Designing a nanobody against ribosomal protein L35Ae

The starting design is a 121-residue nanobody (VHH) that lies across several strands and neighbouring loops of its target, eukaryotic ribosomal protein L35Ae. All structures and outcomes here are model predictions, untested by experiment.

Target sequence: MTRLYTKGRILSHTRGKRNTHPTTSLIQLEGVATKQETGFYLGKKIAYVYRAQRAIKGSKIRIIWGKVTRPHGNTGVVRAKFRVNLPPRTFGASCRVMLYPSNI

Starting nanobody: QVQLQESGGGLVQAGGSLRLSCAASGRTSDIVEEGWFRQAPGTEREFVAAIIVTEGNTYYADSVKGRFTISIDKAKNTVYLQMNSLKPEDTAVYYCAAEAFLPDDSFYDYWGQGTQVTVSS

This is the structural model for those sequences.
């Protein structure tokens, strides 16, 4: 089955030494076990999808976008930066790495 | 549950145009992304185009960029694929697909039954 995305799991969020820097998130890619396998995902867009209480234009679904930036370790984890900082309560939450376009 | 129904396929001469439609019904408010895939006999299903329903961002396979345009009519819950400058290589069964973000925070993929597009030389 062809998919438009690969699932990820948010492992942690880190801020820079000063609270003014963008948060770096560690993402475990499902089905990815090695650093070499993470190469396909570098530069891909990543989406944190959640449901809000109020609808906007008929939808309660919200997306916080980010980008996969680099490998982390050797077990299929990547670093990502989101356009806005993710809430701390997103530890363990699912996210989506967009597989298309294939050339970023 | 979401149901997808494709329409608009048919036979067209090379260089011609065709517009596919994908009507969605059911719990369409859960849909995050809709797209088109295609499959020719003896090949694997390949990505054609997609649209992020909530934001309007569009994506295309390199083989169709500049020729195909995906769009959505949110009032009708219908996604369109405008196919211009068609080539014999575009001959395939075209499938509509939708990804939903369900209330339990899981994702589920829905597929249509497909519509045949045949481009003669």
């Amino acid at each position: 089955m062809t998919r438009l995305y690969t699932k990820g799991r948010i492992l942690s969020h880190t801020r820079g030494k000063r609270n003014t820097h963008p948060t770096t998130s560690l993402i475990q890619l499902e089905g990815v076990a090695t650093k070499q396998e993470t190469g396909f995902y570098l530069g891909k867009k990543i989406a944190y999808v959640y449901r809000a209480q109020r609808a906007i234009k008929g939808s309660k679904i919200r997306i916080i976008w980010g980008k996969v930036t680099r490998p982390h370790g050797n077990t299929g984890v990547v670093r990502a930066k989101f356009r806005v900082n993710l809430p701390p309560r997103t530890f363990g939450a699912s996210c989506r790495v967009m597989l298309y376009p294939s050339n970023i | 549950q979401v149901q997808l129904q494709e329409s608009g396929g048919g036979l067209v001469q090379a260089g011609g145009s065709l517009r596919l439609s994908c009507a969605a019904s059911g719990r369409t408010s859960d849909i995050v992304e809709e797209g088109w895939f295609r499959q020719a006999p003896g090949t694997e299903r390949e990505f054609v185009a997609a649209i992020i329903v909530t934001e309007g961002n569009t994506y295309y396979a390199d083989s169709v960029k500049g020729r195909f345009t995906i769009s959505i009519d949110k009032a009708k819950n219908t996604v369109y694929l405008q196919m211009n400058s068609l080539k014999p290589e575009d001959t395939a069964v075209y499938y509509c697909a939708a990804e939903a973000f369900l209330p339990d925070d899981s994702f589920y993929d829905y597929w249509g039954q497909g519509t045949q597009v045949t481009v003669s030389s």

Numbering is sequential along each chain, not an antibody scheme, and mutations are always in the binder. The binder's CDR3 rests F101 against target V49, Y50, R51 and I61, with F107 over target V49 and R96. Binder E33 and E99 form salt bridges with target R96, and binder D30 with target R51. CDR2 reaches target I63, W65, Y100 and P101, while the framework meets target T2 and L4.

1. With E55M and D109Y, the modelled interface deteriorates. In CDR2, E55 lies against target I63 and W65 and hydrogen-bonds to the latter, a bond methionine is poorly suited to make. D109 in CDR3 only grazes target Y5. The variant cannot be placed reliably, so its new contacts are unknown.

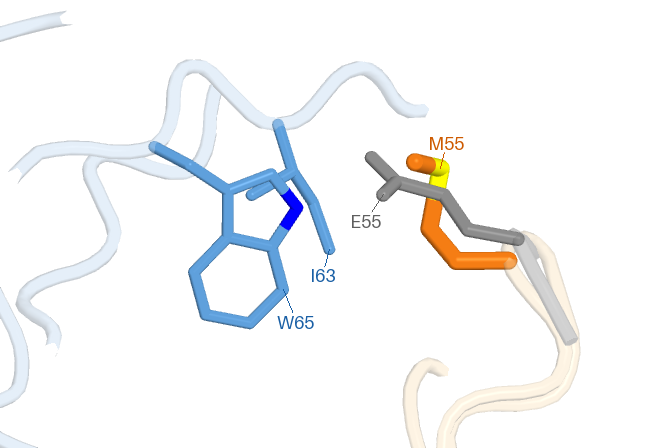
Binder E55M beside target I63 and W65, with the old side chain gray, the new one orange and target residues blue. Here and below, any dashes link polar atoms that lie close in one sampled model; the description keeps to bonds found in a majority of the models.

2. Y59N with F107T underperforms in silico. Y59 in CDR2 hydrogen-bonds to target K45 and leans on target Y100 and P101, while F107 covers target V49 and R96. Replacing both rings with small polar groups plausibly sacrifices buried surface, but there is no dependable pose to confirm it.

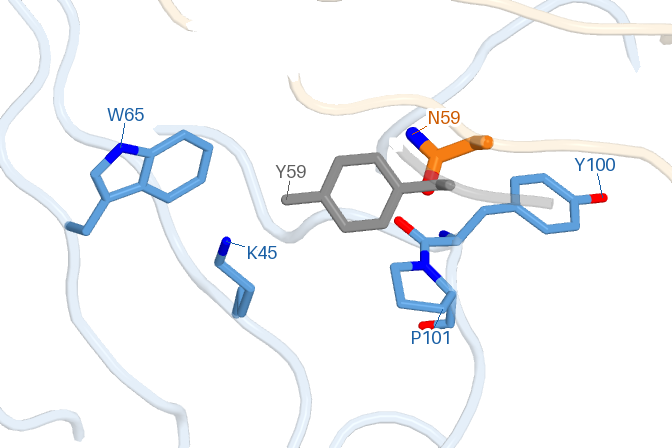
Binder Y59N with target K45, W65, Y100 and P101.

3. S29D and Y108R leave the prediction essentially unchanged, and the starting design remains the running best. In CDR1, serine brushes target S59 and I61, and aspartate brushes only I61. Neither residue at CDR3 position 108 engages the target consistently, so both new charges seem too peripheral to matter.

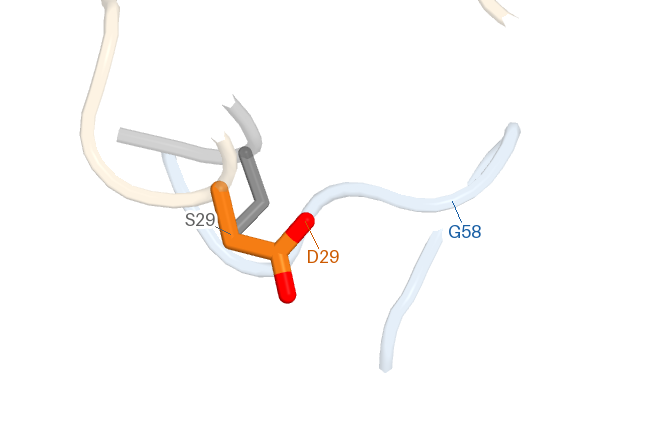
Binder S29D near target G58.

4. Y59F plus L102N gives a poorer predicted binder. Without the hydroxyl, F59 loses the bond to target K45, though it contacts target M98, Y100, P101 and S102. In CDR3, N102 drops the backbone hydrogen bond that leucine makes to target R51. Either loss could outweigh a new contact between binder W111 and target T2.

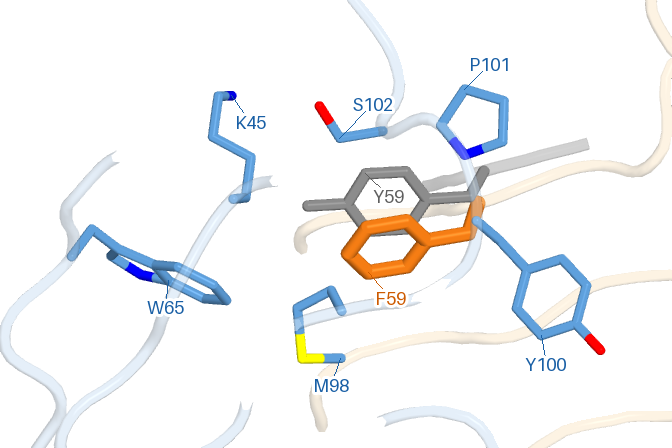
Binder Y59F among target K45, W65, M98, Y100, P101 and S102.

5. I52H and F107G make the modelled interface deteriorate sharply. I52 in CDR2 offers a nonpolar surface to target W65, and histidine is more polar. Glycine removes the ring covering target V49 and R96 and may loosen CDR3. No trustworthy pose emerges, so these explanations are tentative.

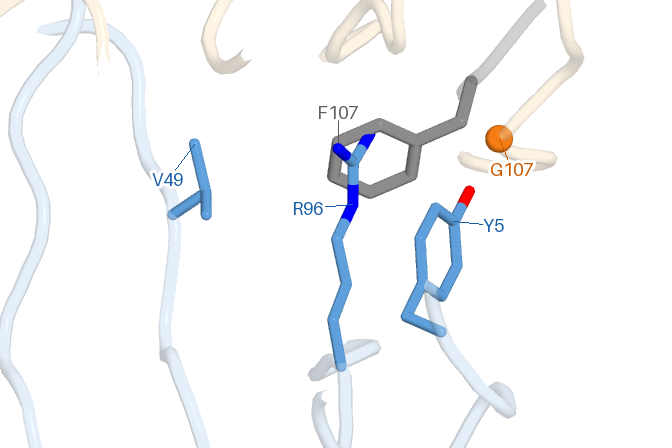
Binder F107G with target Y5, V49 and R96.

6. T54I with D109Y outperforms the starting design by a wide margin in silico and becomes the running best. In CDR2, T54 only skims target S59, I61 and I63, whereas isoleucine settles against I61 and I63, a natural hydrophobic match. Y109 gives up aspartate's faint touch on target Y5 and makes no lasting contact. Binder Y59 gains target L4 and binder Y60 gains target N103, while binder F37 leaves L4. The new packing is an appealing explanation, but neither mutation is tested alone.

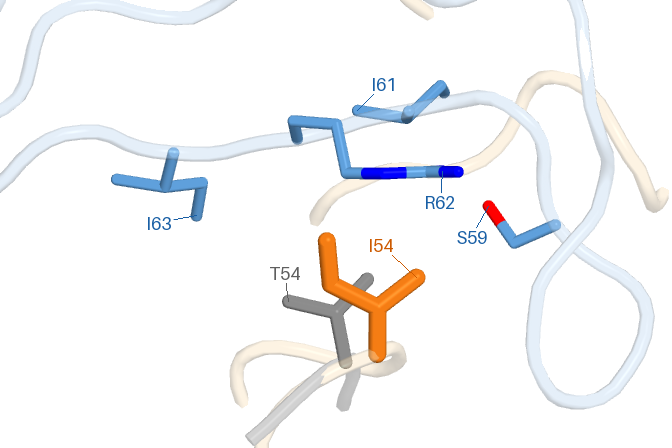
Binder T54I beside target S59, I61, R62 and I63.

7. Y59W and P103D yield a much poorer predicted binder. In the running best, Y59 nestles among target L4, M98, Y100, P101 and S102. The bulkier tryptophan reaches target W65 but loses L4 and M98, and binder A50 also leaves L4. In CDR3, D103 turns proline's slight contact with target R51 into a salt bridge, evidently not enough to rescue the variant.

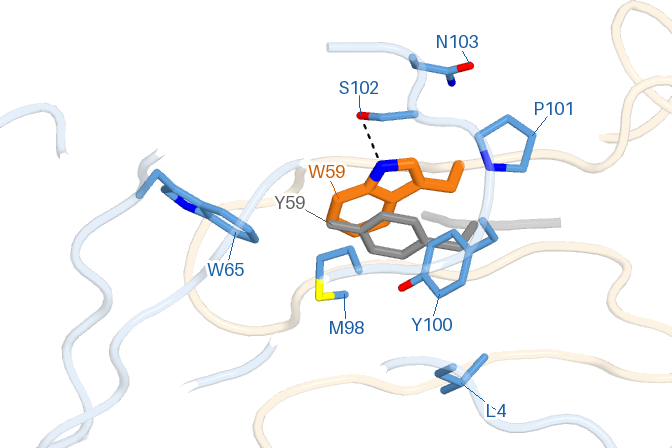
Binder Y59W with target L4, W65, M98, Y100, P101, S102 and N103.

8. The pair E33V and I54L underperforms in silico. E33 in CDR1 both rests on target L4 and pairs with target R96. Short, uncharged valine loses the salt bridge and hardly reaches L4. Leucine at 54 keeps target I61 but trades I63 for S59. The lost charge pair is a likely cost, though shape at 54 may also count.

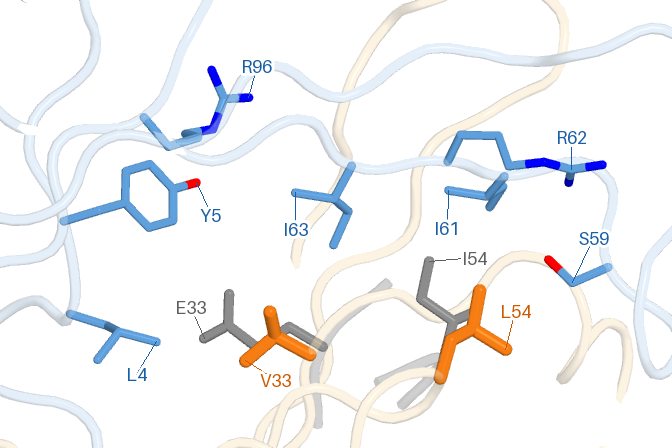
Binder I54L and E33V with target L4, Y5, S59, I61, R62, I63 and R96.

9. The modelled interface deteriorates with V32I and E55D. In CDR1, isoleucine meets target I61 just as valine does. D55 still hydrogen-bonds to target W65 but no longer lies against it or I63, although binder I54 picks up target R62. Glutamate's extra methylene may be what allows bonding and packing together.

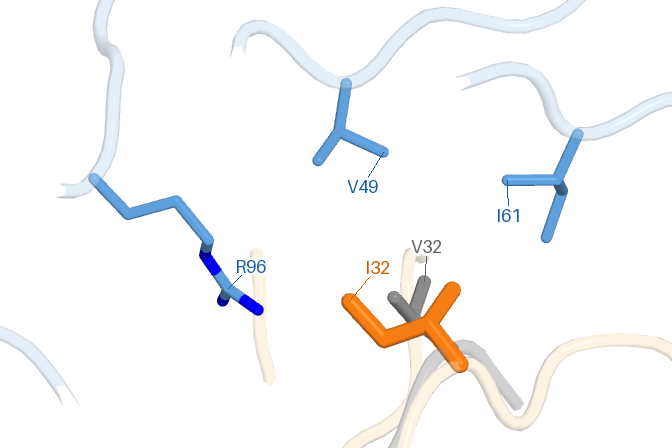
Binder V32I near target V49, I61 and R96.

10. Y59Q with L102E is a far poorer predicted binder. Of tyrosine's partners, glutamine retains only target Y100, and binder Y60 loses target N103. E102 preserves the backbone bond to target R51, which points toward the missing ring as the larger problem. Gains elsewhere, including a salt bridge from binder D105 to target R51, do not compensate.

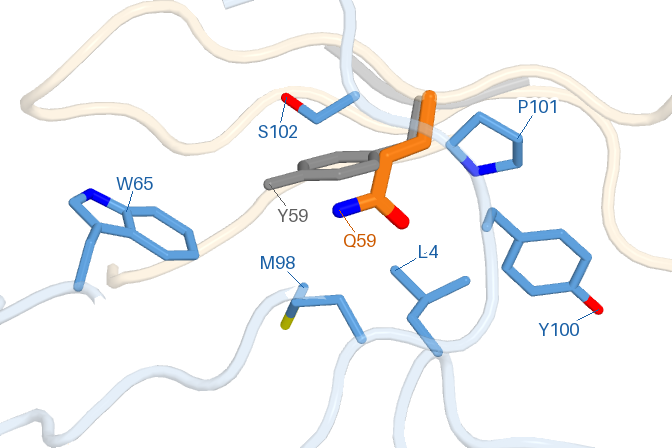
Binder Y59Q with target L4, W65, M98, Y100, P101 and S102.

11. Y108R and Y109D together underperform in silico. Position 108 stays clear of the target, and the restored aspartate lightly touches target R3 and Y5. The pose shifts: binder E33 loses its salt bridge to target R96, and binder A50 and E55 leave target L4 and I63, respectively, despite new contacts elsewhere. Since Y108R appears harmless in variant 3, Y109 may help indirectly, perhaps by shaping CDR3.

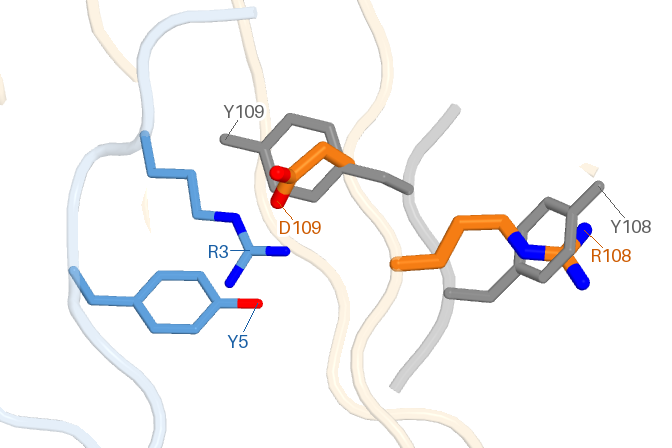
Binder Y109D and Y108R near target R3 and Y5.

12. Under E55D and Y108E, the modelled interface deteriorates severely. This time D55 merely grazes target W65, losing glutamate's hydrogen bond as well as its packing there and on I63. E108, like the tyrosine, has no stable partner. With variant 9, this suggests aspartate is too short, though an indirect cost from E108 remains possible.

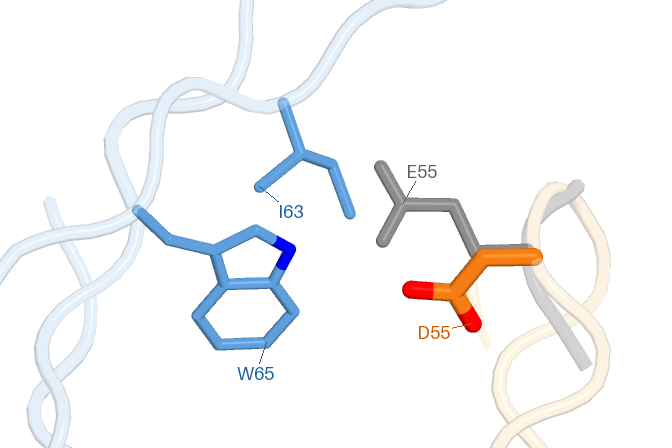
Binder E55D beside target I63 and W65.

13. Y59L plus L102G underperforms heavily in silico. Leucine keeps only target Y100, so hydrophobicity alone seems a poor substitute for a broad ring. Neighbouring binder T58 and Y60 both let go of target N103. G102 maintains its backbone bond to target R51, but binder F101 loses its own, and glycine may make the loop too flexible.

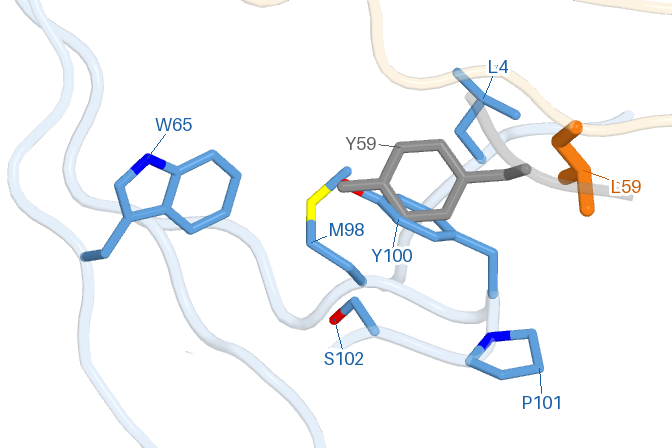
Binder Y59L with target L4, W65, M98, Y100, P101 and S102.

14. I52Q and Y59L produce a much poorer predicted binder. Q52 makes firmer contact with target I63, which I52 only brushes, but L59 again holds just target Y100. Binder E55 stops lying against target I63 and W65, and binder T58 loses its backbone bond to target N103. The repeated pattern strengthens suspicion of Y59L.

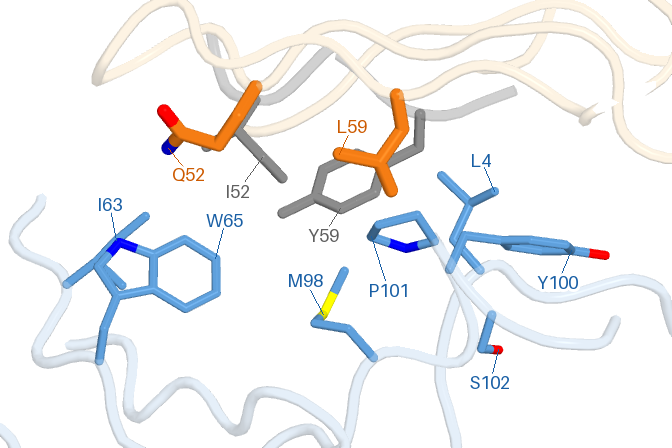
Binder Y59L and I52Q with target L4, I63, W65, M98, Y100, P101 and S102.

15. With D30H and F101M, the modelled interface improves, and this variant becomes the running best. In CDR1, H30 exchanges the salt bridge to target R51 for packing against R51 and K60. Flexible, nonpolar M101 keeps phenylalanine's contacts with target V49, Y50, R51 and I61, without the backbone bond to R51. Binder S29 gains a backbone bond to target K60 and binder V32 reaches target V49, while binder I54 leaves target I61 and I63. CDR1 may simply sit more snugly, but the two mutations' contributions cannot be separated.

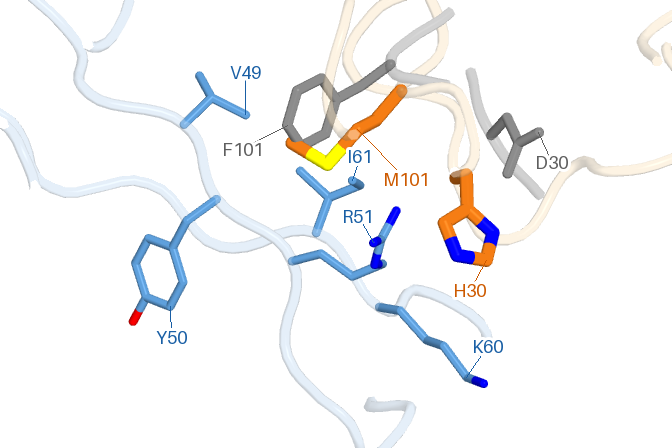
Binder F101M and D30H with target V49, Y50, R51, K60 and I61.

16. E33Y with P103Y falls far behind the running best in silico. Y33 still contacts target L4 but cannot form the salt bridge to target R96. Y103 keeps proline's backbone bond to target R51, although it may relax the loop. As in variant 8, losing the acid at 33 is a plausible cause.

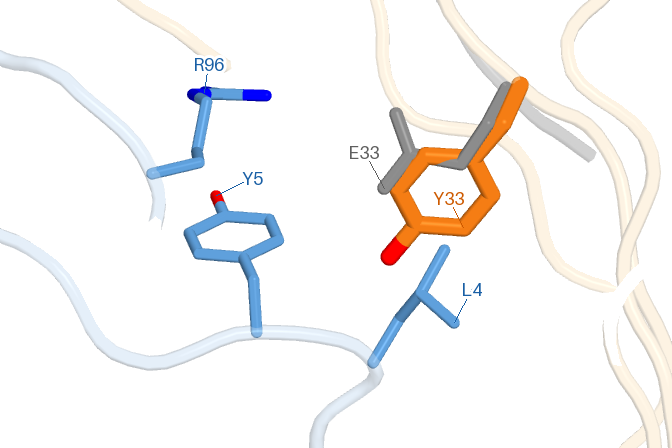
Binder E33Y with target L4, Y5 and R96.

The overall best is variant 15, carrying D30H, T54I, F101M and D109Y. It is a far better predicted binder than the start, with a confidently modelled interface.

Final nanobody: QVQLQESGGGLVQAGGSLRLSCAASGRTSHIVEEGWFRQAPGTEREFVAAIIVIEGNTYYADSVKGRFTISIDKAKNTVYLQMNSLKPEDTAVYYCAAEAMLPDDSFYYYWGQGTQVTVSS

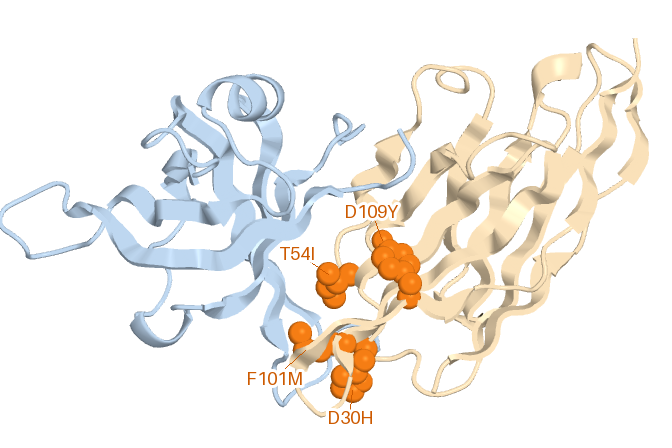
The whole final complex, with the target pale blue, the binder pale orange and side chains that differ from the start as orange spheres.

What the predictions favor against this target is well-fitted packing held by a few polar anchors, bearing in mind that every mutation is tested in a pair. They favor tyrosine at binder 59 against target L4, M98 and Y100 to S102, and glutamate at binder 55, long enough to lie on target W65 and hydrogen-bond to it. Target R96 is best met by binder E33 and the never-varied E99. The target patch around V49 and I61 suits nonpolar side chains, here binder V32, M101 and F107. Target R51 accepts packing from binder H30 and backbone bonds from binder 102 and 103. Binder I54 and Y109 are worth keeping together, although the final contacts do not explain their benefit.

The predictions argue against replacing binder Y59, shrinking F107, shortening E55 or neutralizing E33. They also discourage counting on salt bridges to target R51: variants that add one fare worse, while the best design gives one up.